# A nanobody against a PaaI family thioesterase

A histidine lies on the exposed strands of this PaaI family thioesterase from Thermomonosporaceae, with acidic, basic and hydrophobic side chains nearby. The binder is a nanobody. Every structure and outcome here is computed, and none is measured.

Target sequence: MSGVTVKPEEILRDNFAPWVLELGLVPEEVGEDGAVLRLPWSERLAREGGALSGQALMAAADTTVVIAVSAAKGAFVPMTTVQLSTSFQRPVVGRDVLVHARLTKLGRTLAFAEIDMTADSKIVAHATAVYAIIG

Starting nanobody: QVQLVESGGGLVQPRGSLRLSCAASGFTSTFRLMSWYRQAPGKEREMVSTIFNYLGYTNYSDSVKGRFTISRDNAKNTVYLHMNSLKPEDTAVYYCNADDVFDDPWGQGTQVTVSS

The predicted pose of the binder on its target:
């Protein structure tokens, strides 16, 4: 328990818009270097054709990085997304997605992350992100 | 080009143990995702265990949970499958797989046989 005292479920519940909460993200692991959250499959998140929407994947990635940064700082910190660039590489149908956010640099005012999203033990999407830490 | 070589298979008695190794070569950075799969005669290849390299997150099929452990040694660019409490139904060819967005290599496999 060396340095990770946040409760990610509480951060999710207390600090995000209701539609983000409707993603139903489940924390799997949270540490000083990053976080893994699970995006449960839901037909509500599928686009025409049945595959999971890119918007859901991007929202899950963005949210997971906020959890990772907050855990590394020891408490929720306000931040603004500066950049999120996502490549969608395999469609997802009927499977949960694991969102693996790794902090590649965490400074006083900027956080840099790389995100790999997996389903069925395969990478389905990859993102890079930059966040401005406010306050 | 990435090459994966499995080793450590063999014949073992029920409730015995084995450690499989998957050595990666031809790669200049750490794999993002490494998995073990197995294929018994007449059956489809099935996932056994996966490790996400950067954060060390691991996943297991229900049939092996509590008995198998996946681990890695990044210095040796090697992934292990520690198999305990082996059963005859674990008899299969075990394959290592890596996934790195642009390349999805497979090893040639190593035979595990659990006598009954």
């Amino acid at each position: 328990m060396s340095g990770v005292t946040v409760k990610p479920e509480e951060i999710l519940r207390d600090n995000f818009a209701p539609w983000v909460l409707e993603l139903g993200l489940v924390p799997e692991e949270v540490g000083e270097d990053g976080a893994v959250l699970r995006l449960p499959w839901s037909e509500r998140l599928a686009r025409e054709g049945g595959a999971l929407s890119g918007q859901a994947l991007m929202a899950a990635a963005d949210t997971t990085v906020v959890i990772a940064v907050s855990a590394a700082k020891g408490a929720f910190v306000p931040m603004t997304t500066v950049q999120l660039s996502t490549s969608f590489q395999r469609p997802v149908v009927g499977r949960d997605v694991l969102v693996h956010a790794r902090l590649t640099k965490l400074g006083r005012t900027l956080a840099f992350a790389e995100i790999d999203m997996t389903a069925d033990s395969k990478i389905v999407a990859h993102a890079t992100a930059v966040y401005a830490i406010i306050g | 080009q990435v090459q994966l070589v499995e080793s450590g298979g063999g014949l073992v008695q029920p409730r015995g143990s084995l450690r499989l190794s998957c050595a990666a070569s031809g790669f200049t950075s750490t794999f993002r995702l490494m998995s073990w799969y197995r294929q018994a005669p007449g059956k489809e290849r099935e996932m056994v265990s996966t490790i996400f390299n950067y954060l060390g997150y691991t996943n297991y099929s229900d049939s092996v949970k509590g008995r198998f452990t996946i681990s890695r040694d990044n210095a040796k660019n090697t992934v292990y499958l520690h198999m305990n409490s082996l059963k005859p139904e674990d008899t299969a060819v075990y394959y290592c797989n890596a996934d790195d967005v642009f390349d999805d290599p497979w090893g040639q496999g190593t035979q595990v046989t659990v006598s009954s």

Numbering runs sequentially along each chain and follows no antibody scheme. At the start, the binder's CDR2 lies over that histidine, target H100, while CDR1 and CDR3 meet the target around K122 and I123.

## CDR3 and the central histidine

The first variant is N97L, in CDR3, where the binder's asparagine hydrogen-bonds to target K122. Swapping in leucine is predicted to leave a much weaker binder. No reliable pose emerges, so the cause is uncertain, though leucine may be poorly suited to a spot beside a charged amine. The starting design remains the running best.

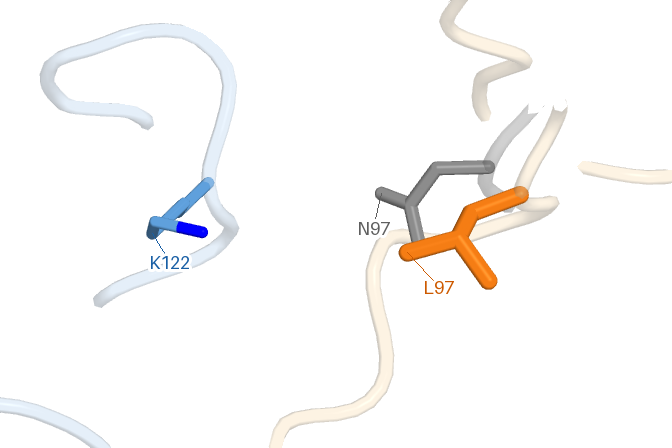
N97L is shown near target K122, with the old side chain gray, the new one orange and target residues blue. Only one of the repeated predictions is pictured each time, with dashes for its possible hydrogen bonds; some don't hold up in repeat predictions, and the text doesn't count them.

Next come F52M and V101G. Binder F52, in CDR2, rests against target H100 and D116, and V101, in CDR3, against target Q89 and I123. The pair outperforms the running best by a wide predicted margin and is carried forward. M52 keeps the same partners, G101 only grazes the target, and binder F102 now meets target Q89. Binder T50 loses target S121, and binder D104 its salt bridge to target R90. A flexible methionine and a freer CDR3 may seat better, but neither can be credited alone.

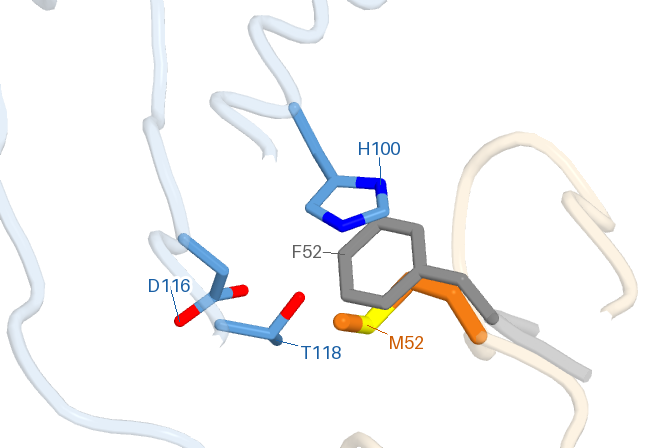
F52M is shown with target H100, D116 and T118.

## CDR2 and the acidic edge

L55R replaces a binder leucine lying against target D33, G34 and R102. Where it is made, predicted affinity climbs, and this becomes the running best. The arginine keeps those neighbors, forms salt bridges with target E29 and D33, and hydrogen-bonds to the G34 backbone. A long, positive side chain plausibly suits this acidic edge.

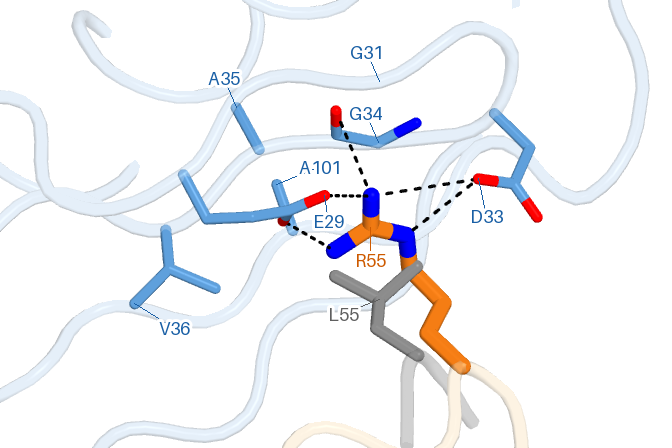
L55R is shown with target residues including E29, D33 and G34.

R55I puts a branched hydrocarbon in place of that salt-bridging arginine. Its predicted effect on binding is unfavorable. Isoleucine touches only target G34 and A35, probably lacking both the reach and the charge to engage the carboxylates.

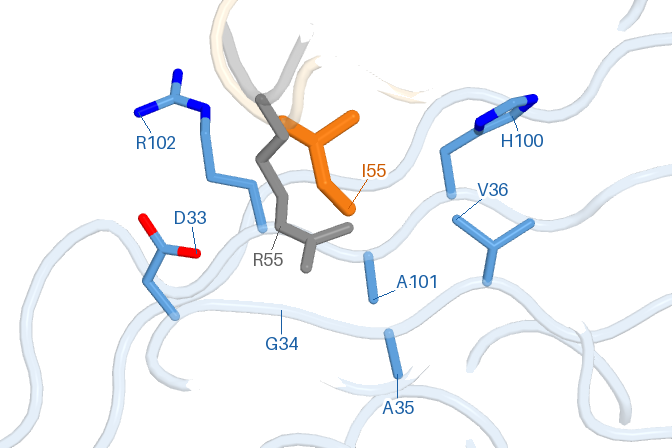
R55I is shown with target residues including D33, G34 and A35.

Y57S arrives with F102H. Binder Y57 covers target E29, V36 and H100, while binder F102 leans on target Q89. The pair is flagged for a large predicted loss of affinity. The new histidine adds a hydrogen bond to Q89, but serine scarcely reaches the target, and binder R55 loses its bond to the G34 backbone. Removing the tyrosine ring is the likelier cause, although it is not tested alone.

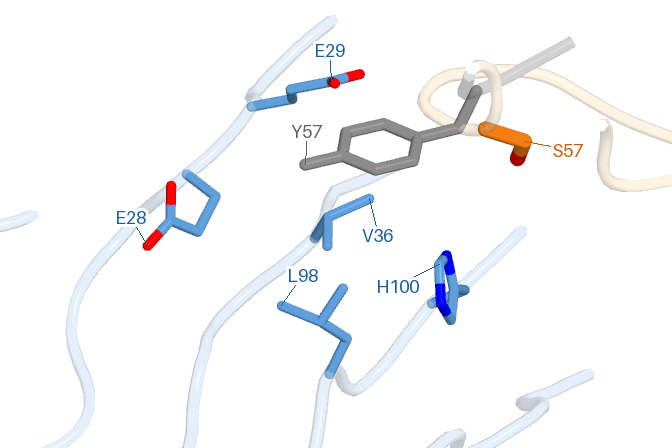
Y57S is shown with target residues including E29, V36 and H100.

R55N exchanges the arginine that bridges target E29 and D33 for a short amide. If the binder undergoes it, the complex is expected to form less readily. Asparagine hydrogen-bonds to target H100, binder Y54 bonds to that residue's backbone, and binder Y57 reaches target L98. These additions apparently cannot replace the salt bridges.

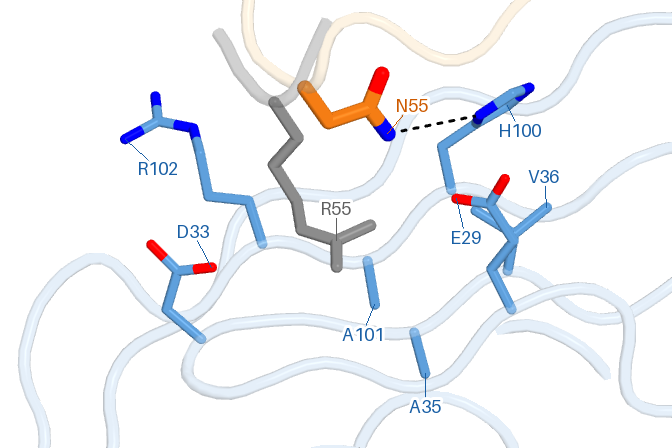
R55N is shown with target residues including E29, D33 and H100.

## Across CDR2 and CDR3

M52L alters the binder methionine resting on target H100 and D116. Swapping in leucine leaves a weaker binder in the prediction. Leucine has the same partners, yet binder R55 loses its packing against target D33 and its bond to the G34 backbone. The branched side chain may shift CDR2 in a way that methionine does not.

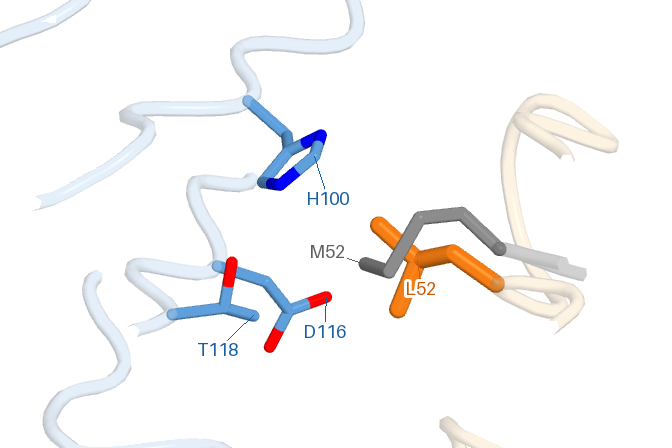
M52L is shown with target H100, D116 and T118.

Y54L, D99E, G101P and D104R come together. Binder Y54 lies against target R102, and G101 skims the surface. Binder D99 pairs with target R90 and bonds to the I123 backbone, while binder D104 pairs with target K122. The set is computed to underperform the running best badly. L54 spreads over more of the target and E99 keeps the salt bridge, but the I123 backbone bond goes, and P101 and R104 find no lasting partner. Binder R55 and N97 also lose hydrogen bonds. Positive charge near K122 or a stiffened CDR3 could be responsible.

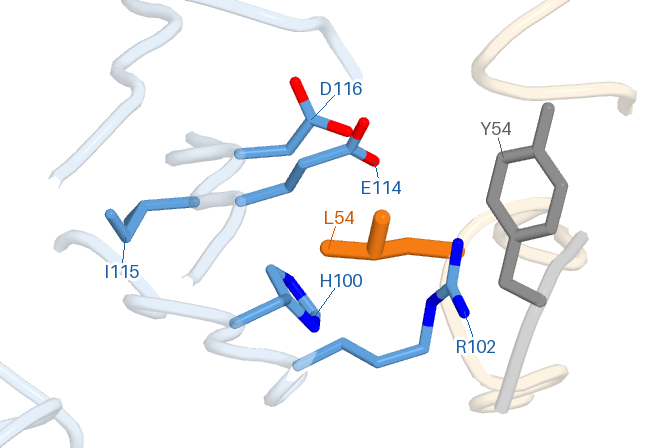
Y54L is shown with target H100, R102, E114, I115 and D116.

The next variant combines S35N, Y54Q, F102N and D104S. Binder S35, in CDR1, brushes target S121; Y54 lies on target R102, F102 on target Q89, and D104 pairs with target K122. With these made, modelled affinity rises, and all are carried forward. N35 reaches the S121 backbone with a hydrogen bond, Q54 stays on R102, N102 makes only light contact, and S104 hydrogen-bonds to K122. The new backbone bond may help, but the credit is shared. Binder N97 no longer bonds to K122, so that bond seems dispensable here.

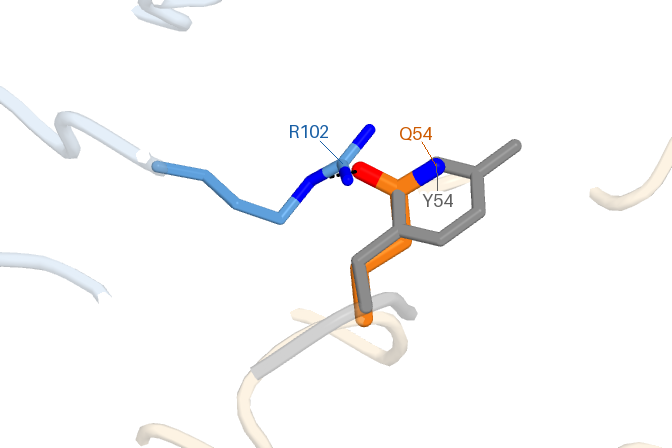
Y54Q is shown with target R102.

L33Y, R55K, Y57M and D100Y span all three binder loops. L33 sits against target S121, K122 and I123, R55 holds the acidic edge, Y57 covers target V36 and H100, and D100 hardly meets the target. The computed effect is strongly unfavorable. The variant yields no trustworthy pose, so contacts cannot assign the blame, though altering several well-engaged side chains together may be too disruptive.

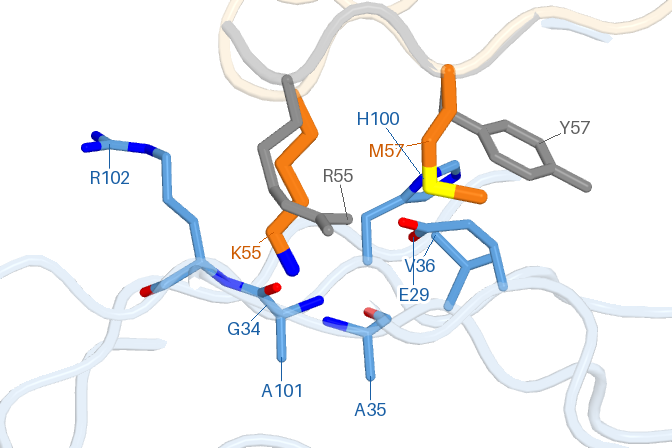
R55K and Y57M are shown, with the variant laid onto the earlier design's pose, near target residues including E29, V36 and H100.

## CDR2 beside target D33 and R102

R55L returns the original leucine in place of the arginine paired with target E29 and D33. It is flagged for a predicted drop in affinity. Leucine lies against target D33, H100 and R102 but forms no salt bridge, which again suggests that packing alone is not enough here.

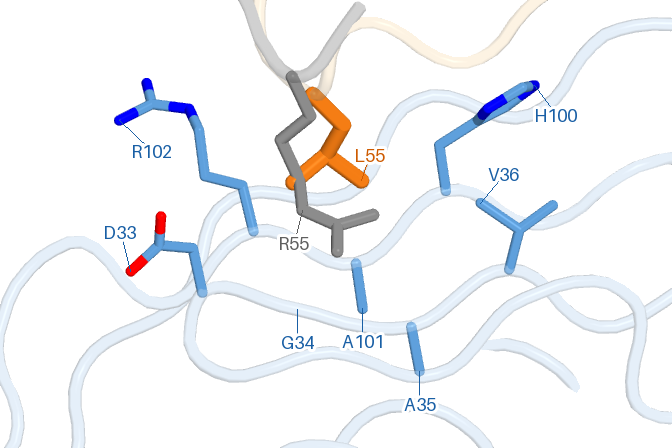
R55L is shown with target residues including D33, H100 and R102.

Q54K and R55K place lysines where the binder's glutamine meets target R102 and its arginine meets the acidic edge. The complex is expected to form less readily. Neither lysine keeps a stable contact. K54 may be repelled by R102, and K55 lacks arginine's broad hydrogen-bonding group. Positive charge alone may not suffice, though the two effects cannot be separated.

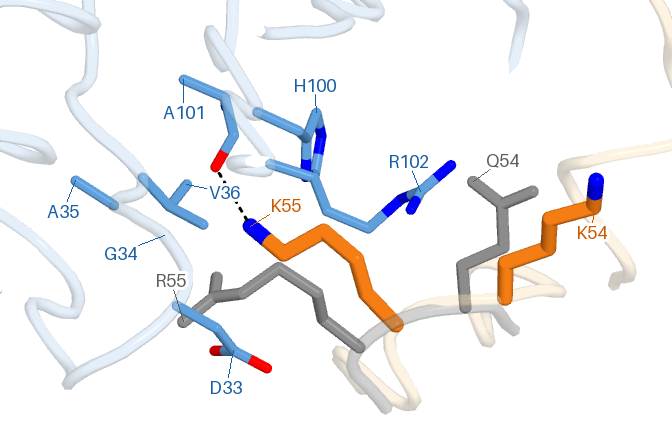
Q54K and R55K are shown with target residues including D33, G34 and R102.

## The basic patch and the flanking loops

M52L returns with D99N. Binder M52 rests on target H100 and D116, while D99 pairs with target R90, touches K122 and bonds to the I123 backbone. The swap is predicted to leave a far weaker binder. N99 retains all of this except the salt bridge. Binder Q54 gains backbone hydrogen bonds, but binder Y57 slips off target E29 and V36. M52L alone cost less on an earlier design, so the lost charge probably adds to the damage.

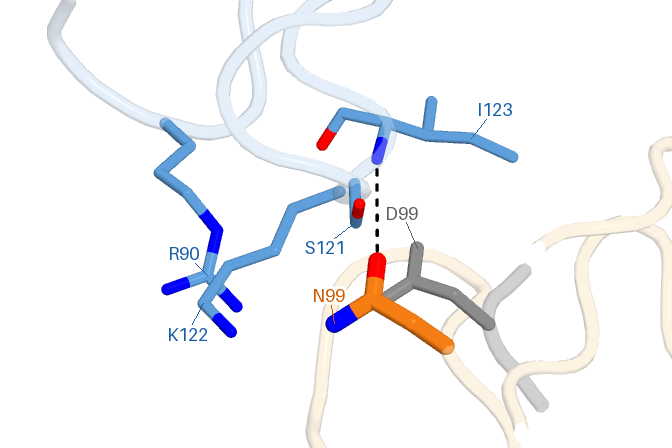
D99N is shown with target R90, S121, K122 and I123.

R55N is now paired with D100N, changing the binder's salt-bridging arginine and an aspartate that grazes target Q89 and I123. The pair falls short of the running best in the prediction. N100 stays marginal, while N55 again trades the acidic edge for a hydrogen bond to target H100. That trade likely explains the result, as it matches R55N alone.

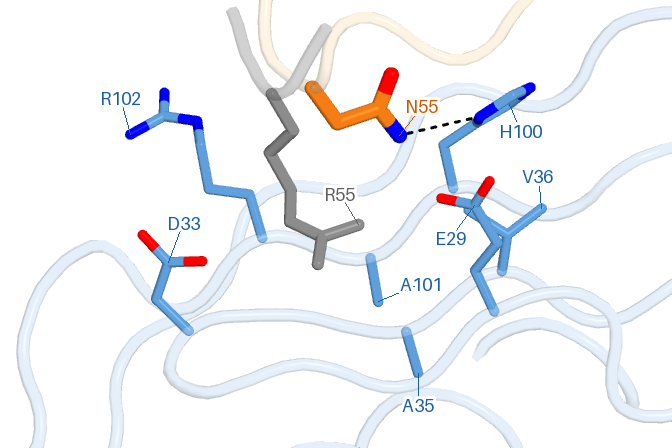
R55N is shown with target residues including E29, D33 and H100.

Another set combines N35G, Q54F, D100N and G101E. Binder N35 bonds to the target S121 backbone, Q54 lies on target R102, and D100 and G101 make only glancing contact. Where these are made, predicted affinity falls steeply. G35 loses touch with the target, although binder Y37 picks up the S121 backbone, and N100 and E101 stay peripheral. F54 extends onto target D33, while binder R55 loses packing and its backbone bond. The ring may crowd the arginine, but other substitutions could contribute.

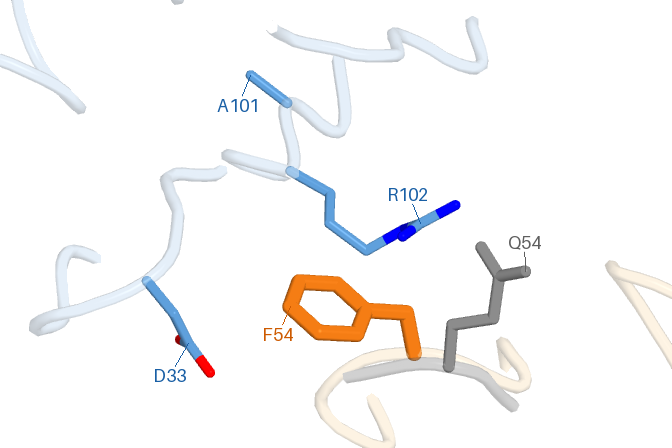
Q54F is shown with target D33, A101 and R102.

## What the target asks of a binder

The best design overall carries S35N, F52M, Y54Q, L55R, V101G, F102N and D104S. It is predicted to bind far better than the start, with a confidently modelled interface.

Final nanobody: QVQLVESGGGLVQPRGSLRLSCAASGFTSTFRLMNWYRQAPGKEREMVSTIMNQRGYTNYSDSVKGRFTISRDNAKNTVYLHMNSLKPEDTAVYYCNADDGNDSPWGQGTQVTVSS

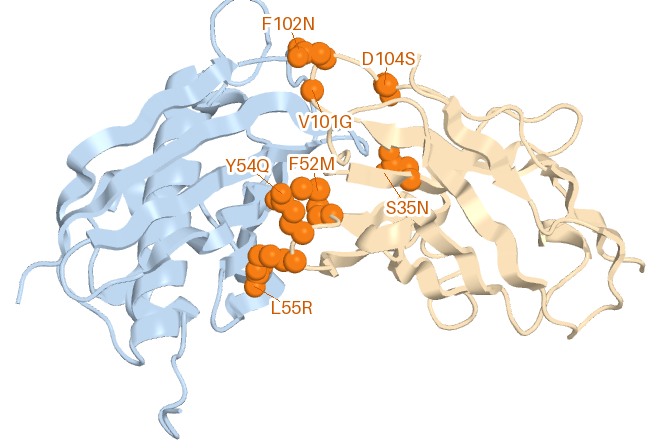
The whole final complex is shown with the target pale blue, the binder pale orange and side chains that differ from the start as orange spheres.

The predictions most clearly favor arginine at binder position 55, reaching target E29, D33 and the G34 backbone, and methionine over leucine at 52, against target H100 and D116. Evidence from combined substitutions also favors tyrosine at 57 over target V36 and H100, and aspartate at 99 facing target R90.

Around this core, the favored design has neutral polar side chains at binder 35, 54 and 104, meeting target S121, R102 and K122, and glycine at 101. Binder R32 pairs with target D116 and binder L33 lies against target I123, though neither is tested alone.

The predictions argue against hydrophobic or short side chains at binder 55 and leucine at 97. More tentatively, they disfavor positive charges beside target R102 or K122. New contacts elsewhere do not appear to make up for loosening the arginine's hold on the acidic edge.